Mutating a nanobody against a blue copper protein

The target is a blue (type 1) copper domain-containing protein from Nitrososphaerota, possibly one domain of a longer chain. The binder is a nanobody. All structures and binding effects here are computed rather than measured, and may be mistaken.

Target sequence: MKQTIKENTVDIVGIESPFFSPNIINVLPRQTITFDNIDGNQHTITSVKAGTIEPDGKFDSKLLAPGKKFEITLNEKGTYEYFCAVHPPMRGKIIIS

Starting nanobody: QVQLQESGGGLVQAGGSLRLSCAASGRTSSILAMGWFRQAPGTEREFVAAIAWEYGSTYYADSVKGRFTISIDKAKNTVYLQMNSLKPEDTAVYYCAALSLDESGGAKAYWGQGTQVTVSS

Co-folded model of the target and the binder:
Amino acid sequence: MKQTIKENTVDIVGIESPFFSPNIINVLPRQTITFDNIDGNQHTITSVKAGTIEPDGKFDSKLLAPGKKFEITLNEKGTYEYFCAVHPPMRGKIIIS
Amino acid sequence: QVQLQESGGGLVQAGGSLRLSCAASGRTSSILAMGWFRQAPGTEREFVAAIAWEYGSTYYADSVKGRFTISIDKAKNTVYLQMNSLKPEDTAVYYCAALSLDESGGAKAYWGQGTQVTVSS
Repeated sequence: MKQTIKENTVDIVGIESPFFSPNIINVLPRQTITFDNIDGNQHTITSVKAGTIEPDGKFDSKLLAPGKKFEITLNEKGTYEYFCAVHPPMRGKIIIS
Repeated sequence: QVQLQESGGGLVQAGGSLRLSCAASGRTSSILAMGWFRQAPGTEREFVAAIAWEYGSTYYADSVKGRFTISIDKAKNTVYLQMNSLKPEDTAVYYCAALSLDESGGAKAYWGQGTQVTVSS
């Protein structure tokens, strides 16, 4: 069964690079962004102050089990860095423009 | 809940060195990372350095790269900050922080009470 490409979807791939696919996604304001955990491990999608490990409170999926999805919308234009709080090297960016 | 105990702050001459320590206690099995932030009077708290608990990956603010080194002792649940080549602009209260998962699985930061570092010219 072939998986179709979904617009505004980030796959959570795993603890090896690239971690997320795509690792940078461009989305219009108020459009739904879907994170799909296709890895066998639990992960989080946690918004973080850029270049740090401090959550900034803009979004947090909490622990997201294999096969589960997390959806958000972001209204303000800008760049939002996120990471997996369990695996801090796993980082991605959302650009709202 | 995680409790953090900082030590090692003090007064030091410019160009000198100081080593900060922060020991974690309580629910330490859920710690994902530890780090240091600082705040000078009249400024916002700023990130200094952090280390990922599982992988040992390190992160530094540009202002401290090459001068500060973060390290951990997992057996003691302790993070260290070696501060070399100190400058008067490094003067601040330094706060230890731990990133941990709370009971709902969300990420939460825990903070120490802070330790004063004063660098005289």

Numbering runs sequentially along each chain, not by an antibody scheme. The site is mostly loops. The target's Ile53, Pro55, Phe83, Ala85, Val86 and Pro88 offer nonpolar surface, while Glu54, Asp60 and Lys62 add charge. Each mutant is compared with the parent, the best design so far.

G106Y/A107V changes CDR3, where Gly106 only grazes the target's Asp60 and Lys62, and Ala107 makes a backbone hydrogen bond to Asp60. In this binder, the pair is predicted to boost binding. Tyr106 lies against Asp60 and Lys62, while Val107 keeps the bond and reaches Thr46, Pro55 and Ala85. Covering more surface probably outweighs the loss of a backbone bond from binder Gly105 to Leu63, though neither mutation can be credited alone. This mutant becomes the parent.

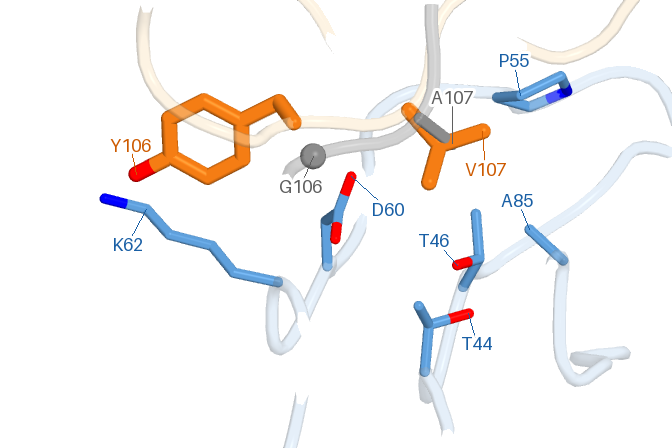
G106Y/A107V near Thr46, Pro55, Asp60, Lys62 and Ala85, with old side chains gray, new ones orange and target residues blue. In every panel, a dashed line is a polar contact in that particular model; a bond that most other predictions lack is treated as absent in the text.

T58Y replaces a CDR2 threonine that brushes the target's Pro89. Predicted affinity is about the same. The tyrosine finds no lasting contact, so its ring seems to go unused, and the parent stays.

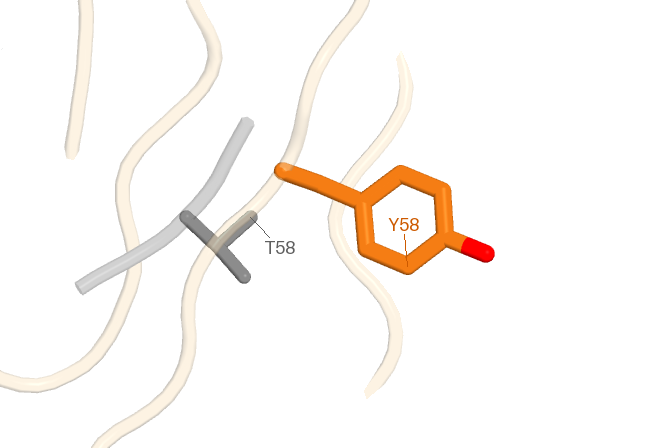
T58Y, with no target residue close enough to draw.

L32W/V107L enlarges Leu32 of CDR1, which rests on the target's Ala85 and Val86, and Val107, which meets Thr46, Pro55 and Ala85. With these mutations, the binder is predicted to hold the target far less firmly. No reliable binding pose emerges. Crowding near Ala85 is plausible, but either residue could be responsible.

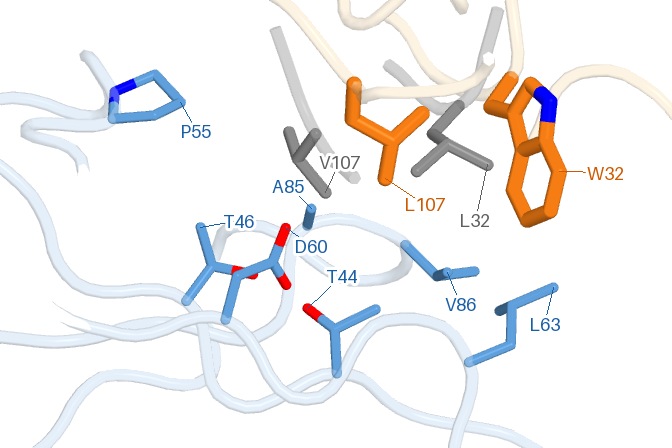
L32W/V107L near target Thr46, Pro55, Ala85 and Val86.

A109T alters a CDR3 alanine in faint contact with the target's Pro55. The mutation is predicted to boost binding. Threonine adds a hydroxyl and a methyl but only skims Glu54 and Pro55, so the contacts do not explain the gain. Thr109 joins the parent.

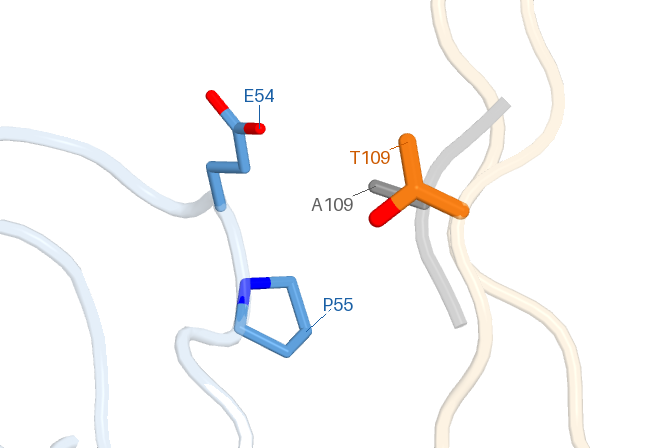
A109T beside target Glu54 and Pro55.

A50G/S57A trims CDR2, where Ala50 touches the target's Ile53 and Pro88, and Ser57 touches Pro89. Computed affinity worsens. Neither replacement keeps a steady contact, and the binder's framework Phe37 and Phe47 lose Thr52. Even small side chains may help seat this face of the nanobody, so far as a double mutant can show.

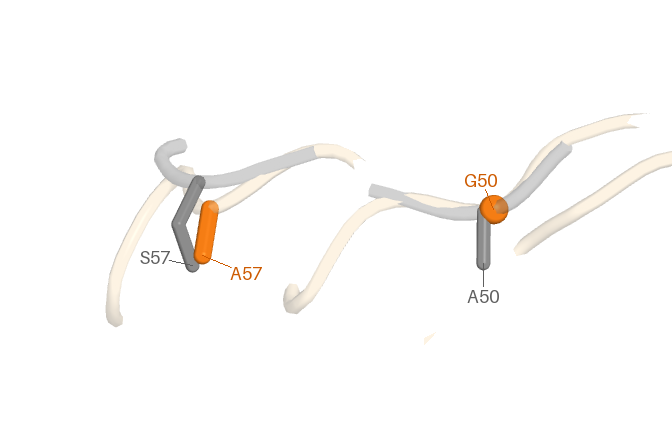
A50G/S57A, with the old binder laid onto the new pose and no target residue close enough to draw.

A50R/L99I changes that same Ala50 along with Leu99 of CDR3, which nestles against the target's Ile53, Pro55 and Phe83. The mutant is expected to hold the target far less firmly, and its placement is uncertain. A long, charged arginine would probably fit badly between nonpolar Ile53 and Pro88, although this pair does not isolate it.

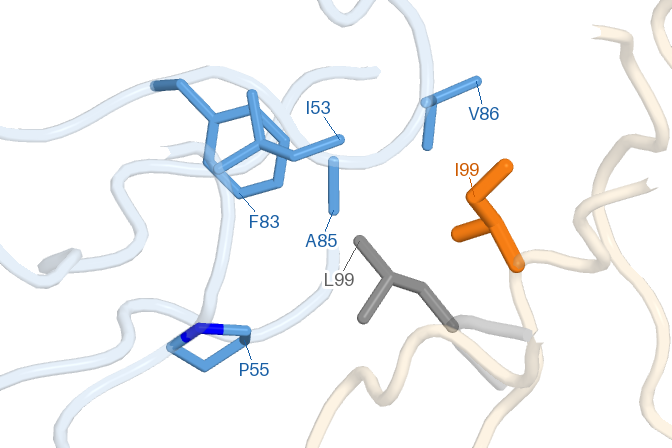
The L99I mutation of A50R/L99I, near target Ile53, Pro55 and Phe83.

Y106K/V107D puts charges where Tyr106 covers the target's Asp60 and Lys62, and Val107 meets Thr46, Pro55 and Ala85. In this binder, the pair sharply reduces predicted binding, leaving no trustworthy pose. Aspartate would be costly to bury on a largely nonpolar patch near Asp60, and lysine might be repelled by Lys62. Either could account for the drop.

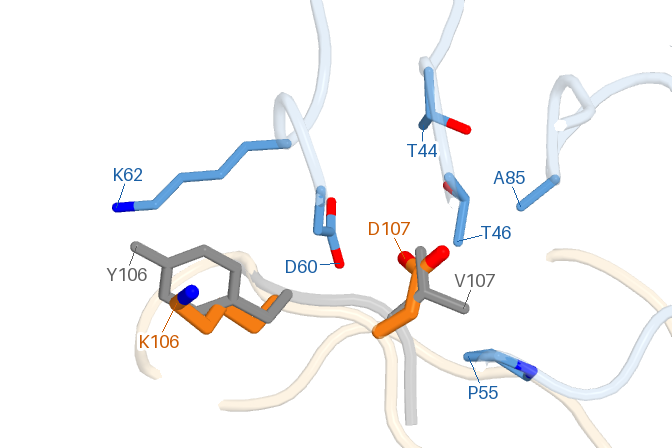
Y106K/V107D laid onto the parent's pose, near target Thr46, Pro55, Asp60, Lys62 and Ala85.

G105W replaces a CDR3 glycine that lightly touches the target's Lys62 and Leu63. Predicted affinity falls steeply. Tryptophan does lean on Lys62, but binder Val107 loses Pro55. Glycine permits backbone shapes that other residues resist, so the loop may need it here more than it needs an extra contact.

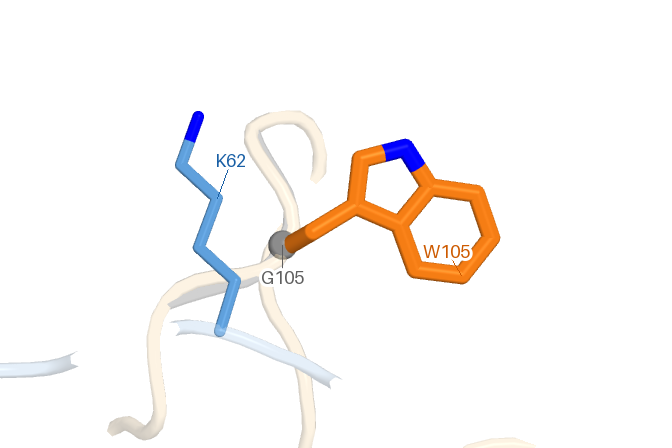
G105W beside target Lys62.

L32Y changes only the leucine resting on the target's Ala85 and Val86. With it, the modelled binder holds the target far less firmly. Tyrosine reaches the same residues, but elsewhere the binder's Ser57 loses Pro89, Tyr59 loses a hydrogen bond to Arg91, and Leu99 loses Pro55. A large ring here probably shifts the whole binder, which would also fit the result for L32W/V107L.

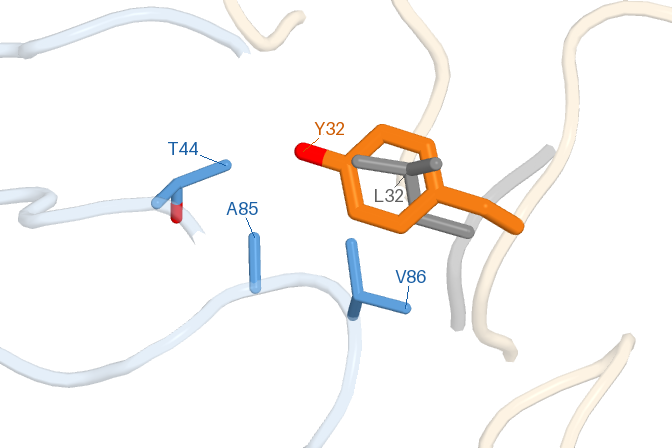
L32Y near target Thr44, Ala85 and Val86.

Y59L/L99Y changes Tyr59 of CDR2, which touches the target's Pro88 and hydrogen-bonds to Arg91, and Leu99, which meets Ile53, Pro55 and Phe83. The pair leaves predicted binding essentially unaltered. Leu59 touches Ile53, Pro89 and Arg91 without that bond, while Tyr99 keeps the leucine's partners and bonds to the Ile53 backbone. Gains and losses may cancel, and the parent stays.

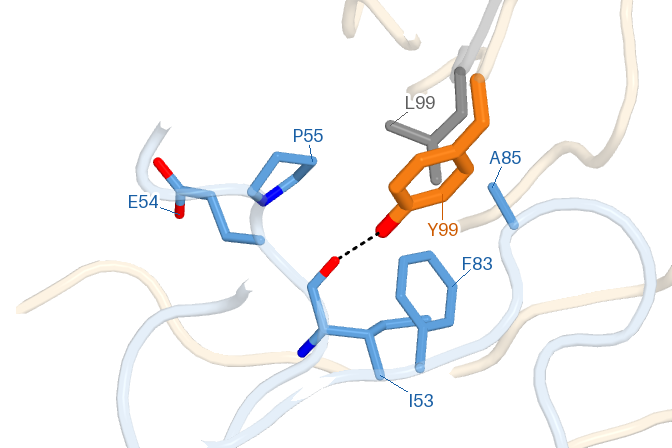
The L99Y mutation of Y59L/L99Y, near target Ile53, Pro55 and Phe83.

Y106L/T109A swaps the ring lying on the target's Asp60 and Lys62, and reverts the threonine skimming Glu54 and Pro55. Computed affinity worsens greatly. Leu106 touches the same residues and Ala109 remains marginal, while binder Tyr59 loses Pro88. Undoing A109T probably explains part of the loss, and leucine may suit this charged patch less well than a flat ring with a polar tip.

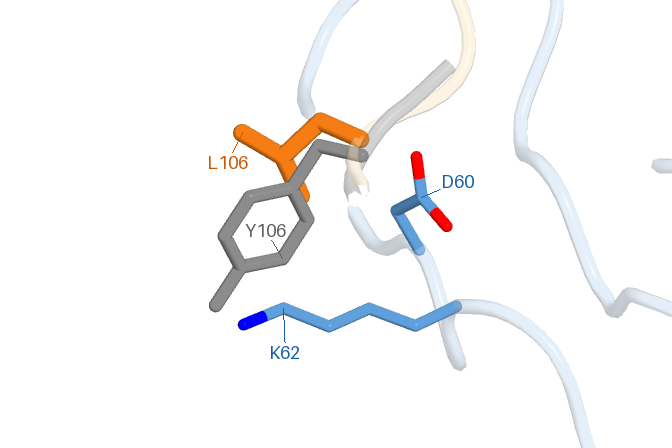
The Y106L mutation of Y106L/T109A, beside target Asp60 and Lys62.

A33S/A52V changes Ala33 of CDR1, just within reach of the target's Ala85 and Pro88, and Ala52 of CDR2, which grazes Val86 and Pro88. With this pair, the binder is predicted to hold the target more firmly. Ser33 hydrogen-bonds to the Ala85 backbone and touches Pro88, Val52 settles against Val86, and binder Tyr59 gains a bond to the Ile15 backbone. These modest additions seem to fit the loop more closely, though their shares are unknown. Both are carried into the parent.

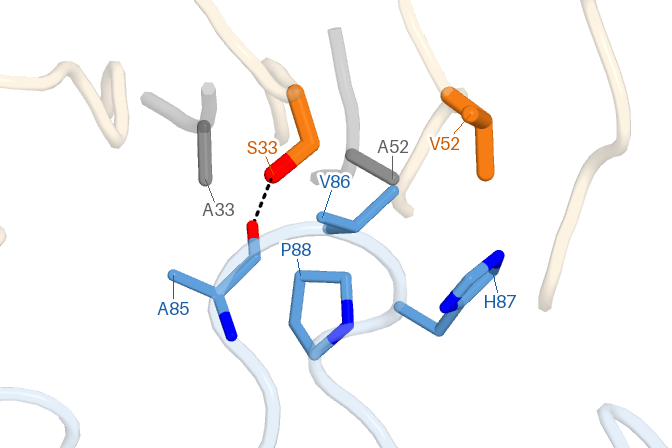
A33S/A52V beside target Ala85, Val86, His87 and Pro88.

L99I/S104E changes Leu99, now among the target's Ile53, Phe83, Ala85 and Pro88, and Ser104 of CDR3, whose backbone bonds to Lys62. In this binder, the pair does not appreciably alter predicted binding. Both positions keep their contacts, and the glutamate shows no salt bridge to Lys62, so its charge appears to add little. The parent is retained.

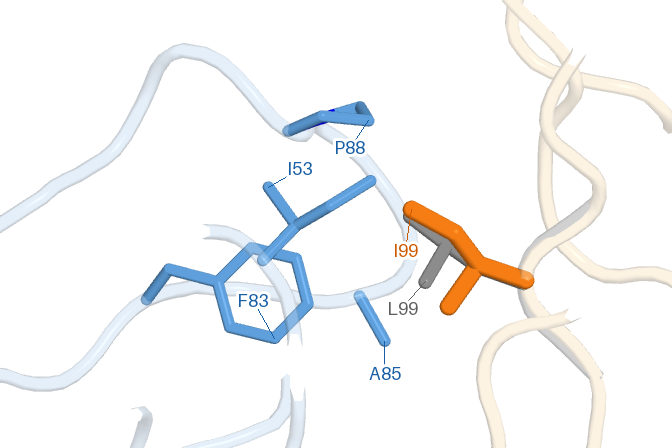
The L99I mutation of L99I/S104E, among target Ile53, Phe83, Ala85 and Pro88.

M34V replaces a CDR1 methionine with no steady target contact. Predicted affinity is maintained. Valine also stays clear of the target, probably because this position faces the nanobody's core, and it is not adopted.

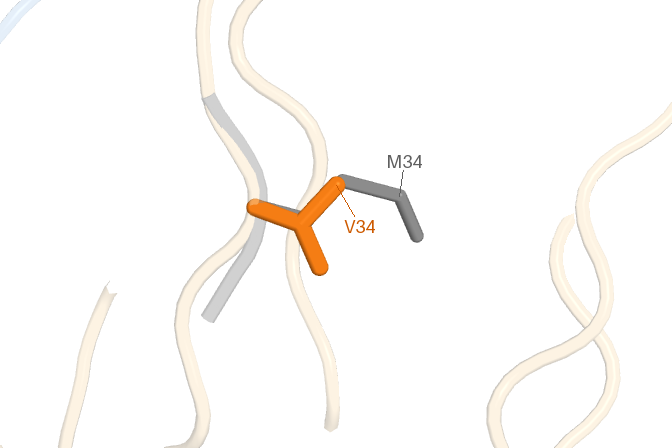
M34V, with no target residue close enough to draw.

L99I alone alters the leucine among the target's Ile53, Phe83, Ala85 and Pro88. The modelled binder holds the target about as firmly. Isoleucine reaches the same partners, so the patch seems to accept either shape, and Leu99 stays. This points to the arginine as the trouble in A50R/L99I, although that mutant had a different parent.

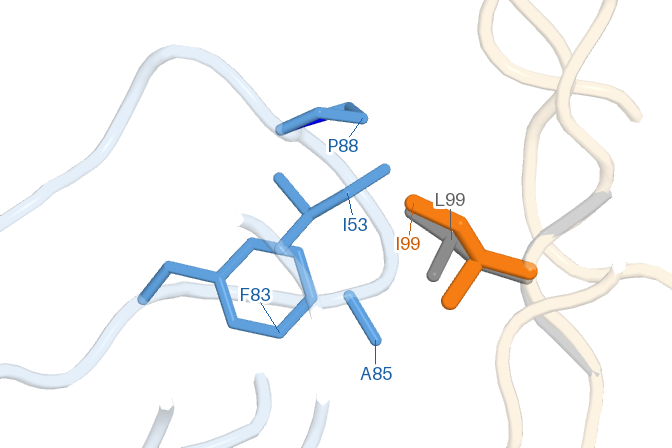
L99I among target Ile53, Phe83, Ala85 and Pro88.

S33T/L99F enlarges that leucine and the serine bonded to the target's Ala85 backbone. The pair is predicted to reduce binding. Phe99 keeps the leucine's partners, but Thr33 bonds to the Val86 backbone instead, and binder Tyr59 loses its bond to Ile15. Since tyrosine at 99 was tolerated in an earlier mutant, the extra methyl at 33 is a reasonable but unproven suspect.

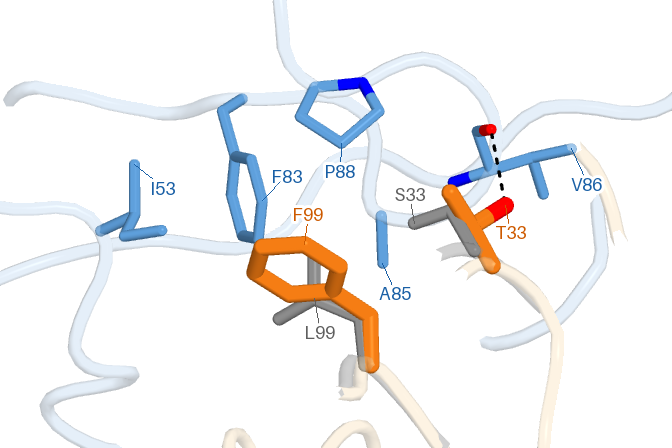
S33T/L99F near target Ile53, Phe83, Ala85, Val86 and Pro88.

E103L removes the charge from a CDR3 glutamate that has no lasting contact with the target. Computed affinity holds level. Leucine finds no partner either, suggesting that the position faces solvent, and the parent stays.

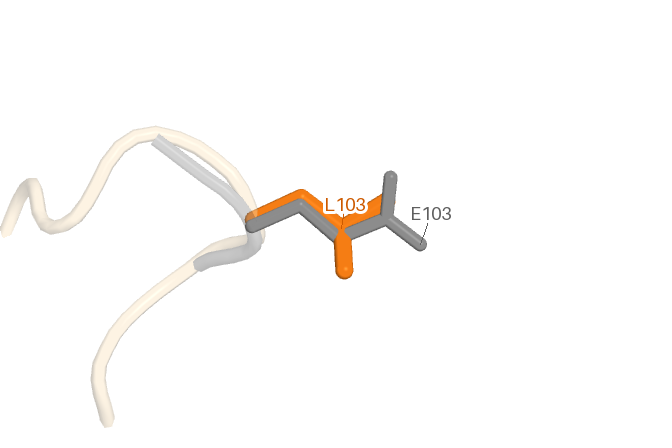
E103L, with no target residue close enough to draw.

S104W replaces the serine whose backbone bonds to the target's Lys62. With it, the binder is expected to hold the target about as firmly. The bond persists and the ring adds no contact. As with glutamate here, the backbone appears to do the work, and Ser104 is kept.

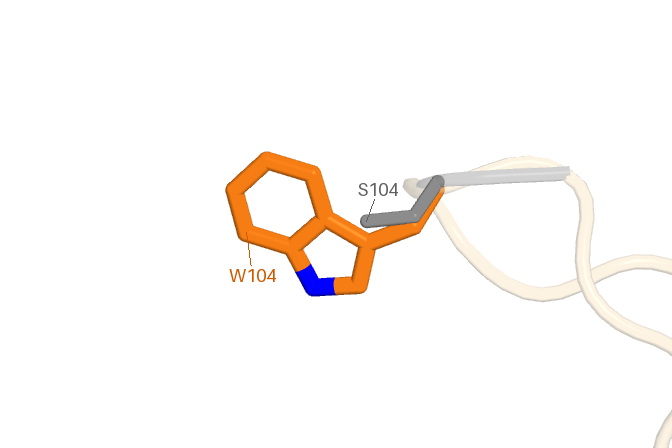
S104W, with no target residue close enough to draw.

The best design overall carries A33S/A52V/G106Y/A107V/A109T. It is predicted to bind far better than the starting nanobody, with a confidently modelled interface.

Final nanobody: QVQLQESGGGLVQAGGSLRLSCAASGRTSSILSMGWFRQAPGTEREFVAAIVWEYGSTYYADSVKGRFTISIDKAKNTVYLQMNSLKPEDTAVYYCAALSLDESGYVKTYWGQGTQVTVSS

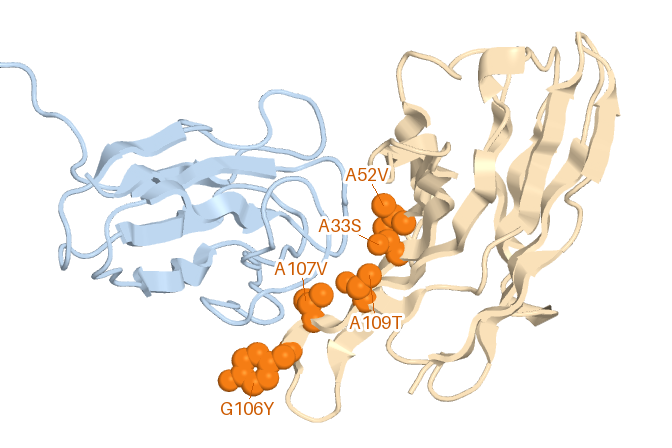
The final complex, with the target pale blue, the binder pale orange and side chains that differ from the start as orange spheres.

For this target, the predictions favor a close, mostly nonpolar fit built from modest side chains. Around the target's loop from Ala85 to Pro89, they favor binder Leu32, a small Ala50, and Ser33 paired with Val52, the serine supplying a backbone-directed hydrogen bond. The patch around Ile53 and Phe83 takes leucine or isoleucine at binder position 99. Further along CDR3, the preferred arrangement is glycine at 105, tyrosine at 106 over Asp60 and Lys62, valine at 107 against Thr46, Pro55 and Ala85, and threonine at 109, which in the final model bonds to the Ile53 backbone. The binder's Tyr55, Tyr59 and Trp111 add hydrogen bonds to His87, the Ile15 backbone and Glu54, respectively.

The predictions argue against large rings at binder positions 32 and 105 and, less certainly because the evidence comes from pairs, against charge at 50, 106 or 107 and trimming at 50 and 57. The substitutions tried at 34, 58, 103 and 104, where side chains make little or no contact with the target, bring no predicted gain.